Mutating a minibinder against a Bacillota acyl-CoA thioesterase

The target is an acyl-CoA thioesterase from Bacillota.

Target sequence: MDTIDTTVSVRYAETDQMGVVYYANYLVFFEVGRNVYFNSIGSSYVDMEREGVYFPVIESHCVYRHPARYGDNIVIKTAVAGMKPTRVKIVYEILRSKDNLLLAQGYTEHAFMSKEGRPLNISKTHPHVWEKLKKVVS

Starting binder sequence: MSPEEREAEARLAILHANPGRETVRFSDPNRLAIVVARYFRERGARLLTEHGTLRLITLDLRLARGERIRVRLDIYRGGIIEIEVAPLN

Here is the predicted structure of the unmutated complex.
Amino acid sequence: MDTIDTTVSVRYAETDQMGVVYYANYLVFFEVGRNVYFNSIGSSYVDMEREGVYFPVIESHCVYRHPARYGDNIVIKTAVAGMKPTRVKIVYEILRSKDNLLLAQGYTEHAFMSKEGRPLNISKTHPHVWEKLKKVVS
Amino acid sequence: MSPEEREAEARLAILHANPGRETVRFSDPNRLAIVVARYFRERGARLLTEHGTLRLITLDLRLARGERIRVRLDIYRGGIIEIEVAPLN
Repeated sequence: MDTIDTTVSVRYAETDQMGVVYYANYLVFFEVGRNVYFNSIGSSYVDMEREGVYFPVIESHCVYRHPARYGDNIVIKTAVAGMKPTRVKIVYEILRSKDNLLLAQGYTEHAFMSKEGRPLNISKTHPHVWEKLKKVVS
Repeated sequence: MSPEEREAEARLAILHANPGRETVRFSDPNRLAIVVARYFRERGARLLTEHGTLRLITLDLRLARGERIRVRLDIYRGGIIEIEVAPLN
């Protein structure tokens, strides 16, 4: 599956008093990456939610290799690593733009759910959403 | 710092000195994980990994003297969270 990249600047609000990014903001960077990913393939979160399909995070993981600091530009590399009618796994790498140093890497796993929070098998409940998503995520 | 955060830090001080388990009432498990990470970072630790599900958050850290630890946050109903600190290696 193809990687979609985006570049962001580390903001002061994302860092501690020494200018080092708080660990939880890496999960926000993952969120930025997956939003760009799904927008770029034409299946944005907004579009899927209009169809009644939500896919909240049910598992996260991050390995922290080197700190990001205020003033860094980072590249967020995002890819779908696996997709089933019930779940999608998304993988991330976060690189320092100036030298491509790997700062962090990880994944999120998402379950497809209704607005009410009921698990969905979207190949059965939303077959047109599933078929569209399958075509563009491959 | 909120009262629940002060209580959590008091429990973390106990667990830092004597690894084991402590229970707290805390409204947001993700916020508690931030408090845990901050507590140890202020004491020279480095966060190695995070892993999270709806019921469990695990932080692996390297302490200032080089030891590795695992902090588990087991999430129960009613805002009850068990914090476990254990050696990782």

Every structure and every effect on binding described here is computed, not measured.

The first variant, I34->E, is predicted to weaken binding greatly. I34, on the binder's second helix, rests against target Y23 and A24, whereas the glutamate variant cannot be placed reliably on the target. The likely problem is burying a carboxylate against an aromatic ring and a methyl group, which cannot replace the water it gives up.

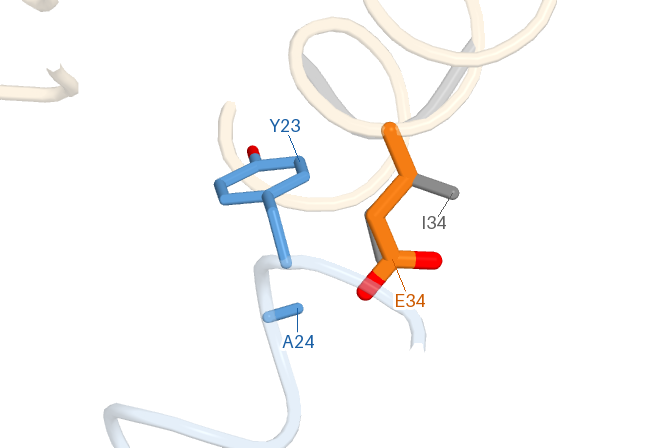
I34->E overlaid on the starting pose near target Y23 and A24, with the old side chain gray, the new one orange and target residues blue. Throughout, dashed lines are the polar contacts of just the one model drawn; the discussion ignores those that don't recur across predictions.

H51->K gives a large predicted loss. H51, on the binder's second strand, hydrogen bonds to target E59 and lies against both E59 and target H61. Lysine might seem a natural partner for glutamate, yet no dependable complex emerges. A flexible chain may be a poor substitute for a compact ring that packs and hydrogen bonds at once.

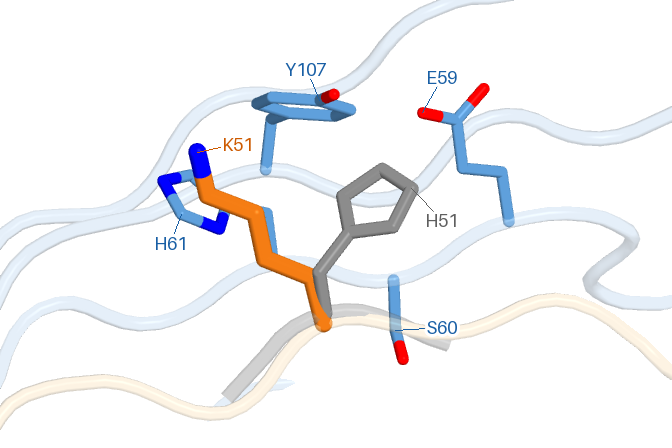
H51->K overlaid on the starting pose, with target E59, S60, H61 and Y107.

With A33->V, predicted affinity is lower. A33, on the second helix, only grazes target Y23, and valine makes no lasting contact. Binder E50 also loses its packing with target Y64, as does binder L59 with Y23, so the branched side chain may be nudging the interface out of position.

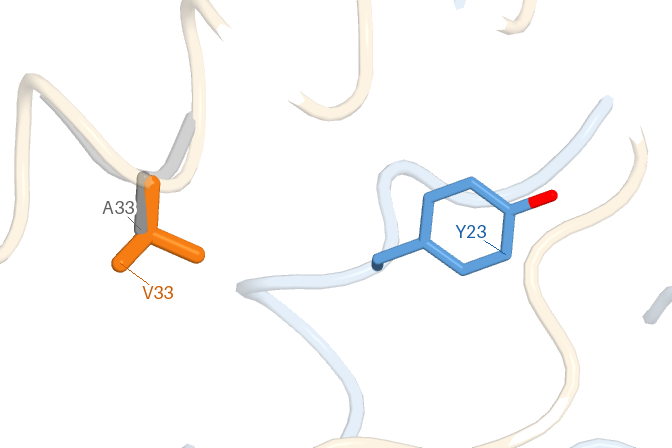
A33->V beside target Y23.

L47->W is predicted to be strongly deleterious. L47, on the second strand, nestles against target Y23 and Y64, and with tryptophan the binding geometry becomes uncertain. The indole is hydrophobic too, but probably too bulky for the space by these tyrosines.

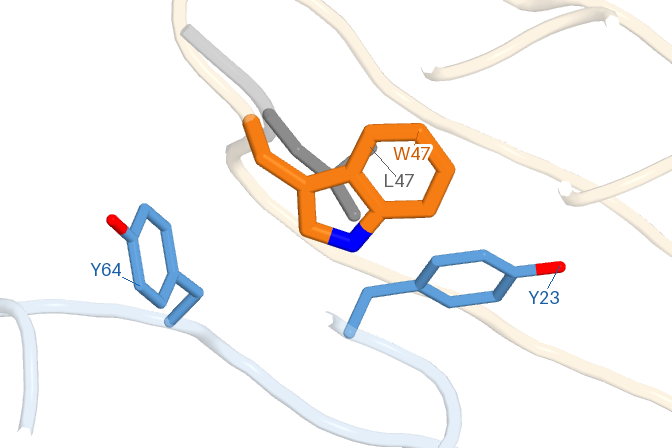
L47->W with target Y23 and Y64.

A33->E brings a large predicted loss. Alanine's light touch on target Y23 gives way to a model with no trustworthy placement. Together with the valine result, this suggests that the position needs to stay small, and that charge may add a further penalty.

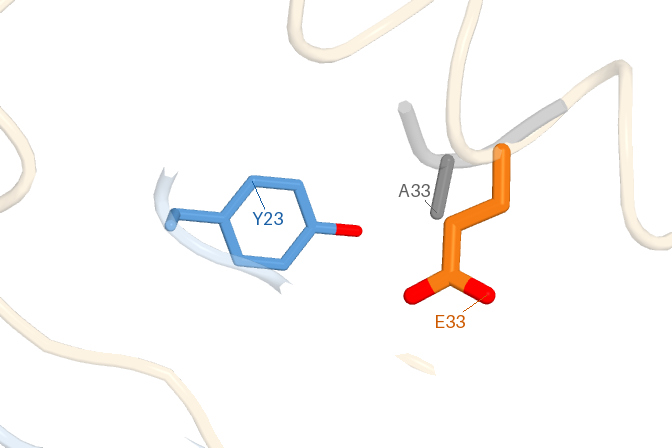
A33->E overlaid on the starting pose beside target Y23.

Predicted affinity is far lower for I34->V. Valine keeps isoleucine's branching and nonpolar character but is one carbon shorter, and the model no longer settles on an arrangement. Covering target Y23 and A24 seems to take reach as well as hydrophobicity, though the old contacts hardly explain so large an effect.

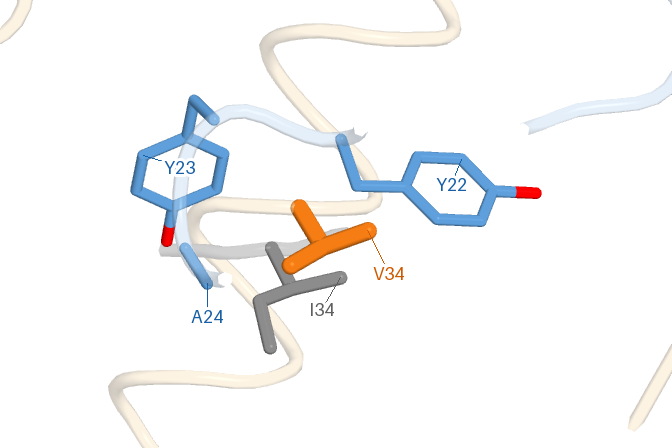
I34->V with target Y22, Y23 and A24.

R41->G is predicted to weaken binding sharply. From the second helix, R41 forms a salt bridge with target D16 and leans on target V20. Glycine can do neither and tends to destabilize helices. Either effect could account for the poorly defined complex.

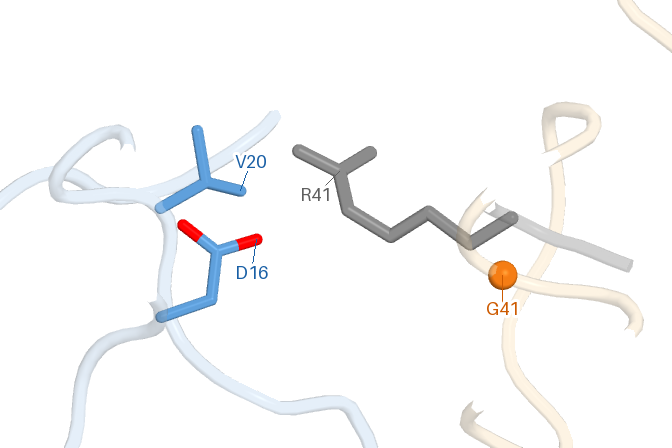
R41->G overlaid on the starting pose near target D16 and V20.

For G52->W, the predicted loss is large. G52, on the second strand, hydrogen bonds backbone to backbone with target S60, and the variant has no reliable binding mode. Tryptophan has the same backbone groups, so the likelier obstacle is fitting a large ring where the strands run close together.

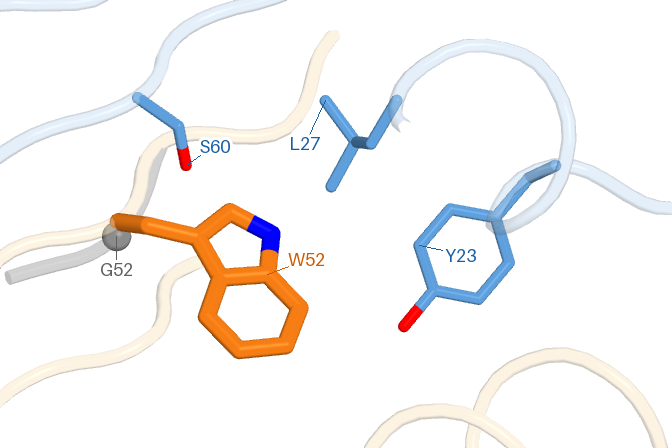
G52->W overlaid on the starting pose, with target Y23, L27 and S60.

R41->D is also predicted to be highly deleterious. It puts a short acid where arginine paired with target D16 and touched V20, and no convincing complex results. Repulsion may contribute, but the simplest reading of both substitutions is that the starting design relies on arginine's length and positive charge.

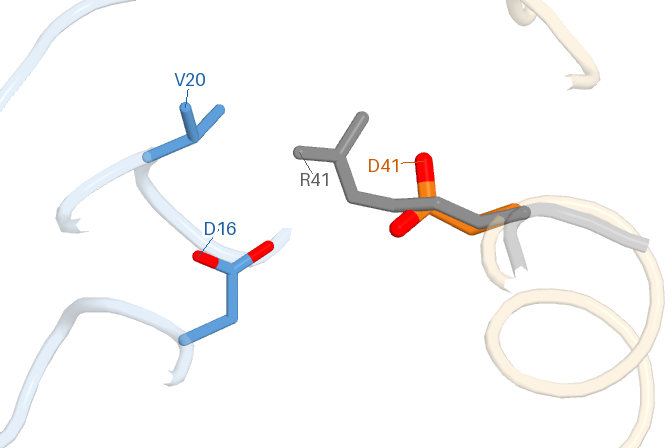
R41->D overlaid on the starting pose near target D16 and V20.

T53->M lowers predicted affinity by a wide margin. T53 continues the second strand and sits against target E59, while the methionine variant's position on the target is unresolved. Threonine is short, polar and comfortable in strands, which may suit an acidic neighbor better than a long nonpolar chain does.

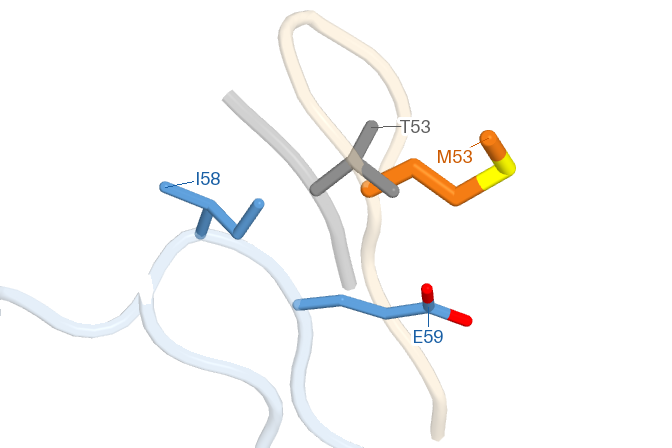
T53->M overlaid on the starting pose, with target I58 and E59.

L47->I is predicted to be neutral. Isoleucine packs against target Y23 and Y64 just as leucine does, although binder I34 loses touch with Y23. Unlike tryptophan, it preserves leucine's volume, suggesting that size matters more here than branching. With no clear gain, the starting design remains the incumbent.

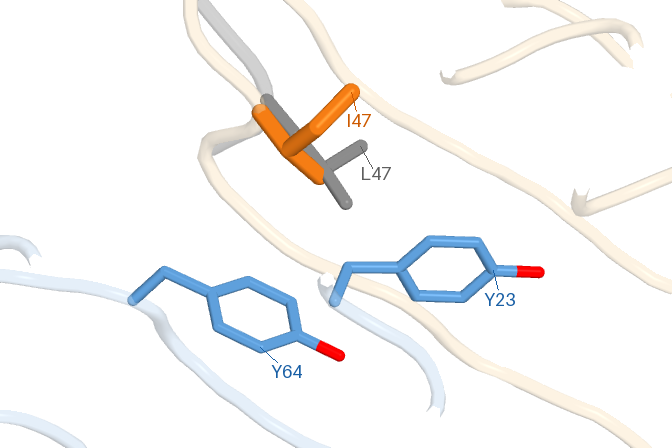
L47->I with target Y23 and Y64.

H51->Y is predicted to weaken binding severely. The variant docks too uncertainly to show whether anything replaces histidine's contacts with target E59 and H61. Tyrosine supplies a ring and lysine a hydrogen bond donor, but apparently neither matches the imidazole's combination of size and polar geometry.

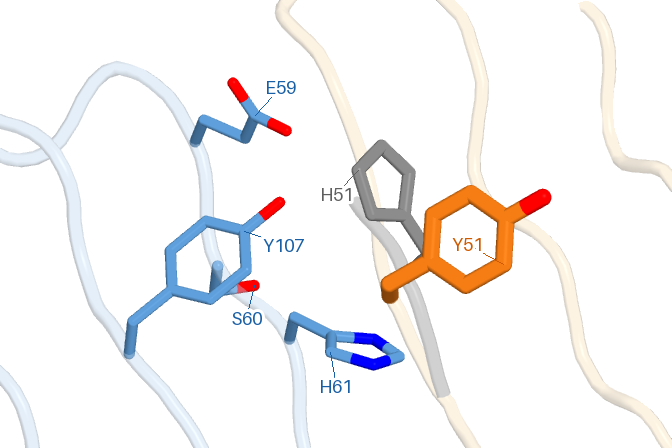
H51->Y overlaid on the starting pose, with target E59, S60, H61 and Y107.

T53->L produces another large predicted loss. Threonine's packing against target E59 has no dependable counterpart, since the complex is again ill defined. Like methionine, leucine is larger and lacks both the hydroxyl and the beta branch, so these variants cannot tell us which feature matters.

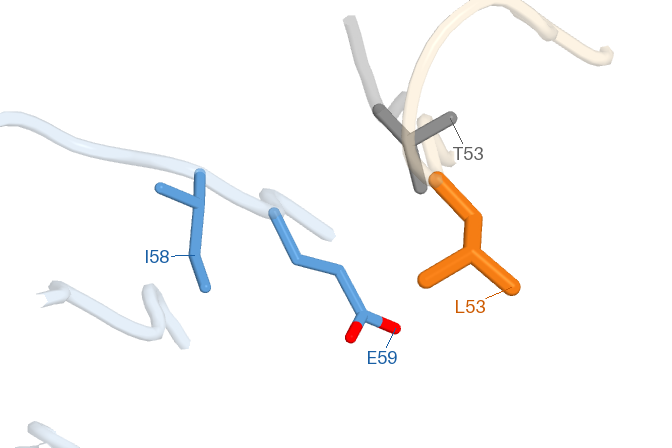
T53->L overlaid on the starting pose, with target I58 and E59.

E50->Q is predicted to strengthen binding, and it becomes the incumbent. In the middle of the second strand, E50 packs against target Y23 and Y64, hydrogen bonds to S60, makes a backbone-mediated bond with H61 and pairs backbones with C62. Glutamine keeps only the C62 pairing and the Y64 packing. Elsewhere, binder L47 gains a backbone hydrogen bond to target Y23 and binder H51 gains a hydrogen bond to target H61, while binder I34, A37 and L59 stop packing against Y23. With so many contacts lost, the plausible benefit is chemical: a neutral amide costs less to bury beside the tyrosines than a carboxylate of similar size.

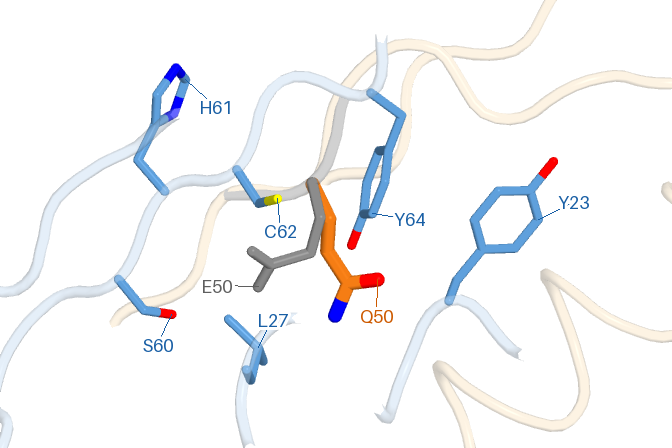
E50->Q with target Y23, L27, S60, H61, C62 and Y64.

Added to this incumbent, T49->V gives a predicted gain and is carried forward with Q50. Both threonine and valine at this strand position pack against target V63, so the contacts alone do not explain the difference. Exchanging a hydroxyl for a methyl keeps the strand-friendly shape and presumably gives V63 a better hydrophobic partner.

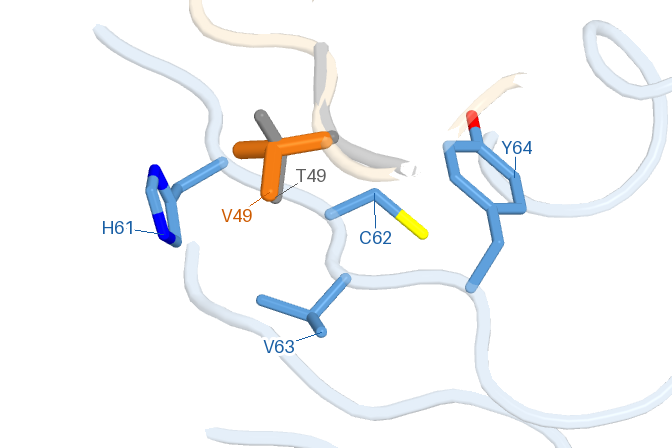
T49->V with target H61, C62, V63 and Y64.

Q50->D makes predicted affinity lower than the incumbent's, so glutamine stays. In the incumbent, Q50's steady contact is the backbone pairing with target C62. Aspartate retains it, packs against target Y23 and Y64, and hydrogen bonds to Y64. Binder I34 and A37 return to Y23, but binder L47 loses its backbone bond to that residue. Both acids thus make more contacts than glutamine yet fare worse, which supports the inference that negative charge is costly here.

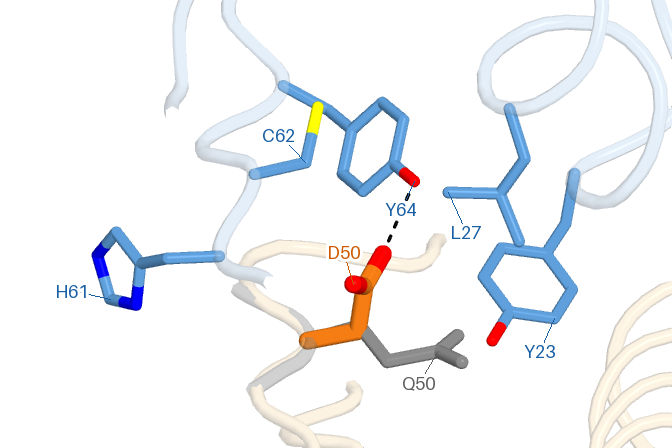
Q50->D with target Y23, L27, H61, C62 and Y64.

The best design overall carries E50->Q and T49->V. Its interface is confidently modelled, and its predicted affinity is far higher than the starting design's.

Final binder sequence: MSPEEREAEARLAILHANPGRETVRFSDPNRLAIVVARYFRERGARLLVQHGTLRLITLDLRLARGERIRVRLDIYRGGIIEIEVAPLN

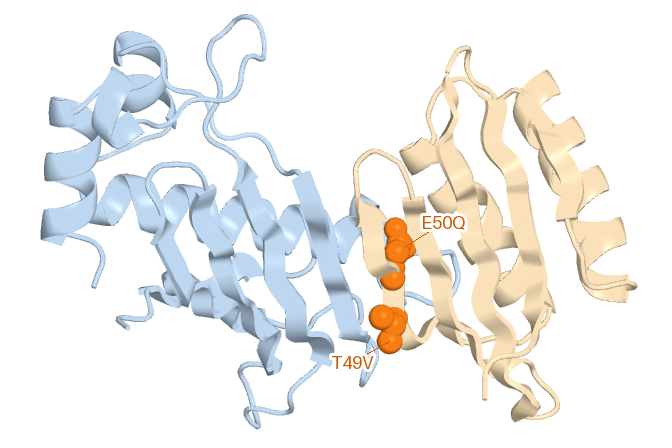
The final complex, with the target pale blue, the binder pale orange and the side chains that differ from the start as orange spheres.

For this target, the predictions favor a binder strand laid along the edge of the target's sheet, with binder L48, Q50 and G52 pairing backbones with target Y64, C62 and S60. Along that strand, they favor leucine or isoleucine at 47 against target Y23 and Y64, valine at 49 against V63, and neutral glutamine at 50. The preferences then turn small or polar: histidine at 51 to hydrogen bond with target E59 and H61, glycine at 52, and threonine at 53 beside E59.

On the binder's helix, the predictions favor a small residue at 33 and a full-length isoleucine at 34, which still covers target A24 in the final model. Arginine at 41 is worth retaining given the predicted losses on replacing it in the starting design, although its salt bridge with target D16 is not among the final contacts. They disfavor acids near the target's tyrosines, tryptophan at 47 or 52, lysine or tyrosine at 51, and larger nonpolar side chains at 53.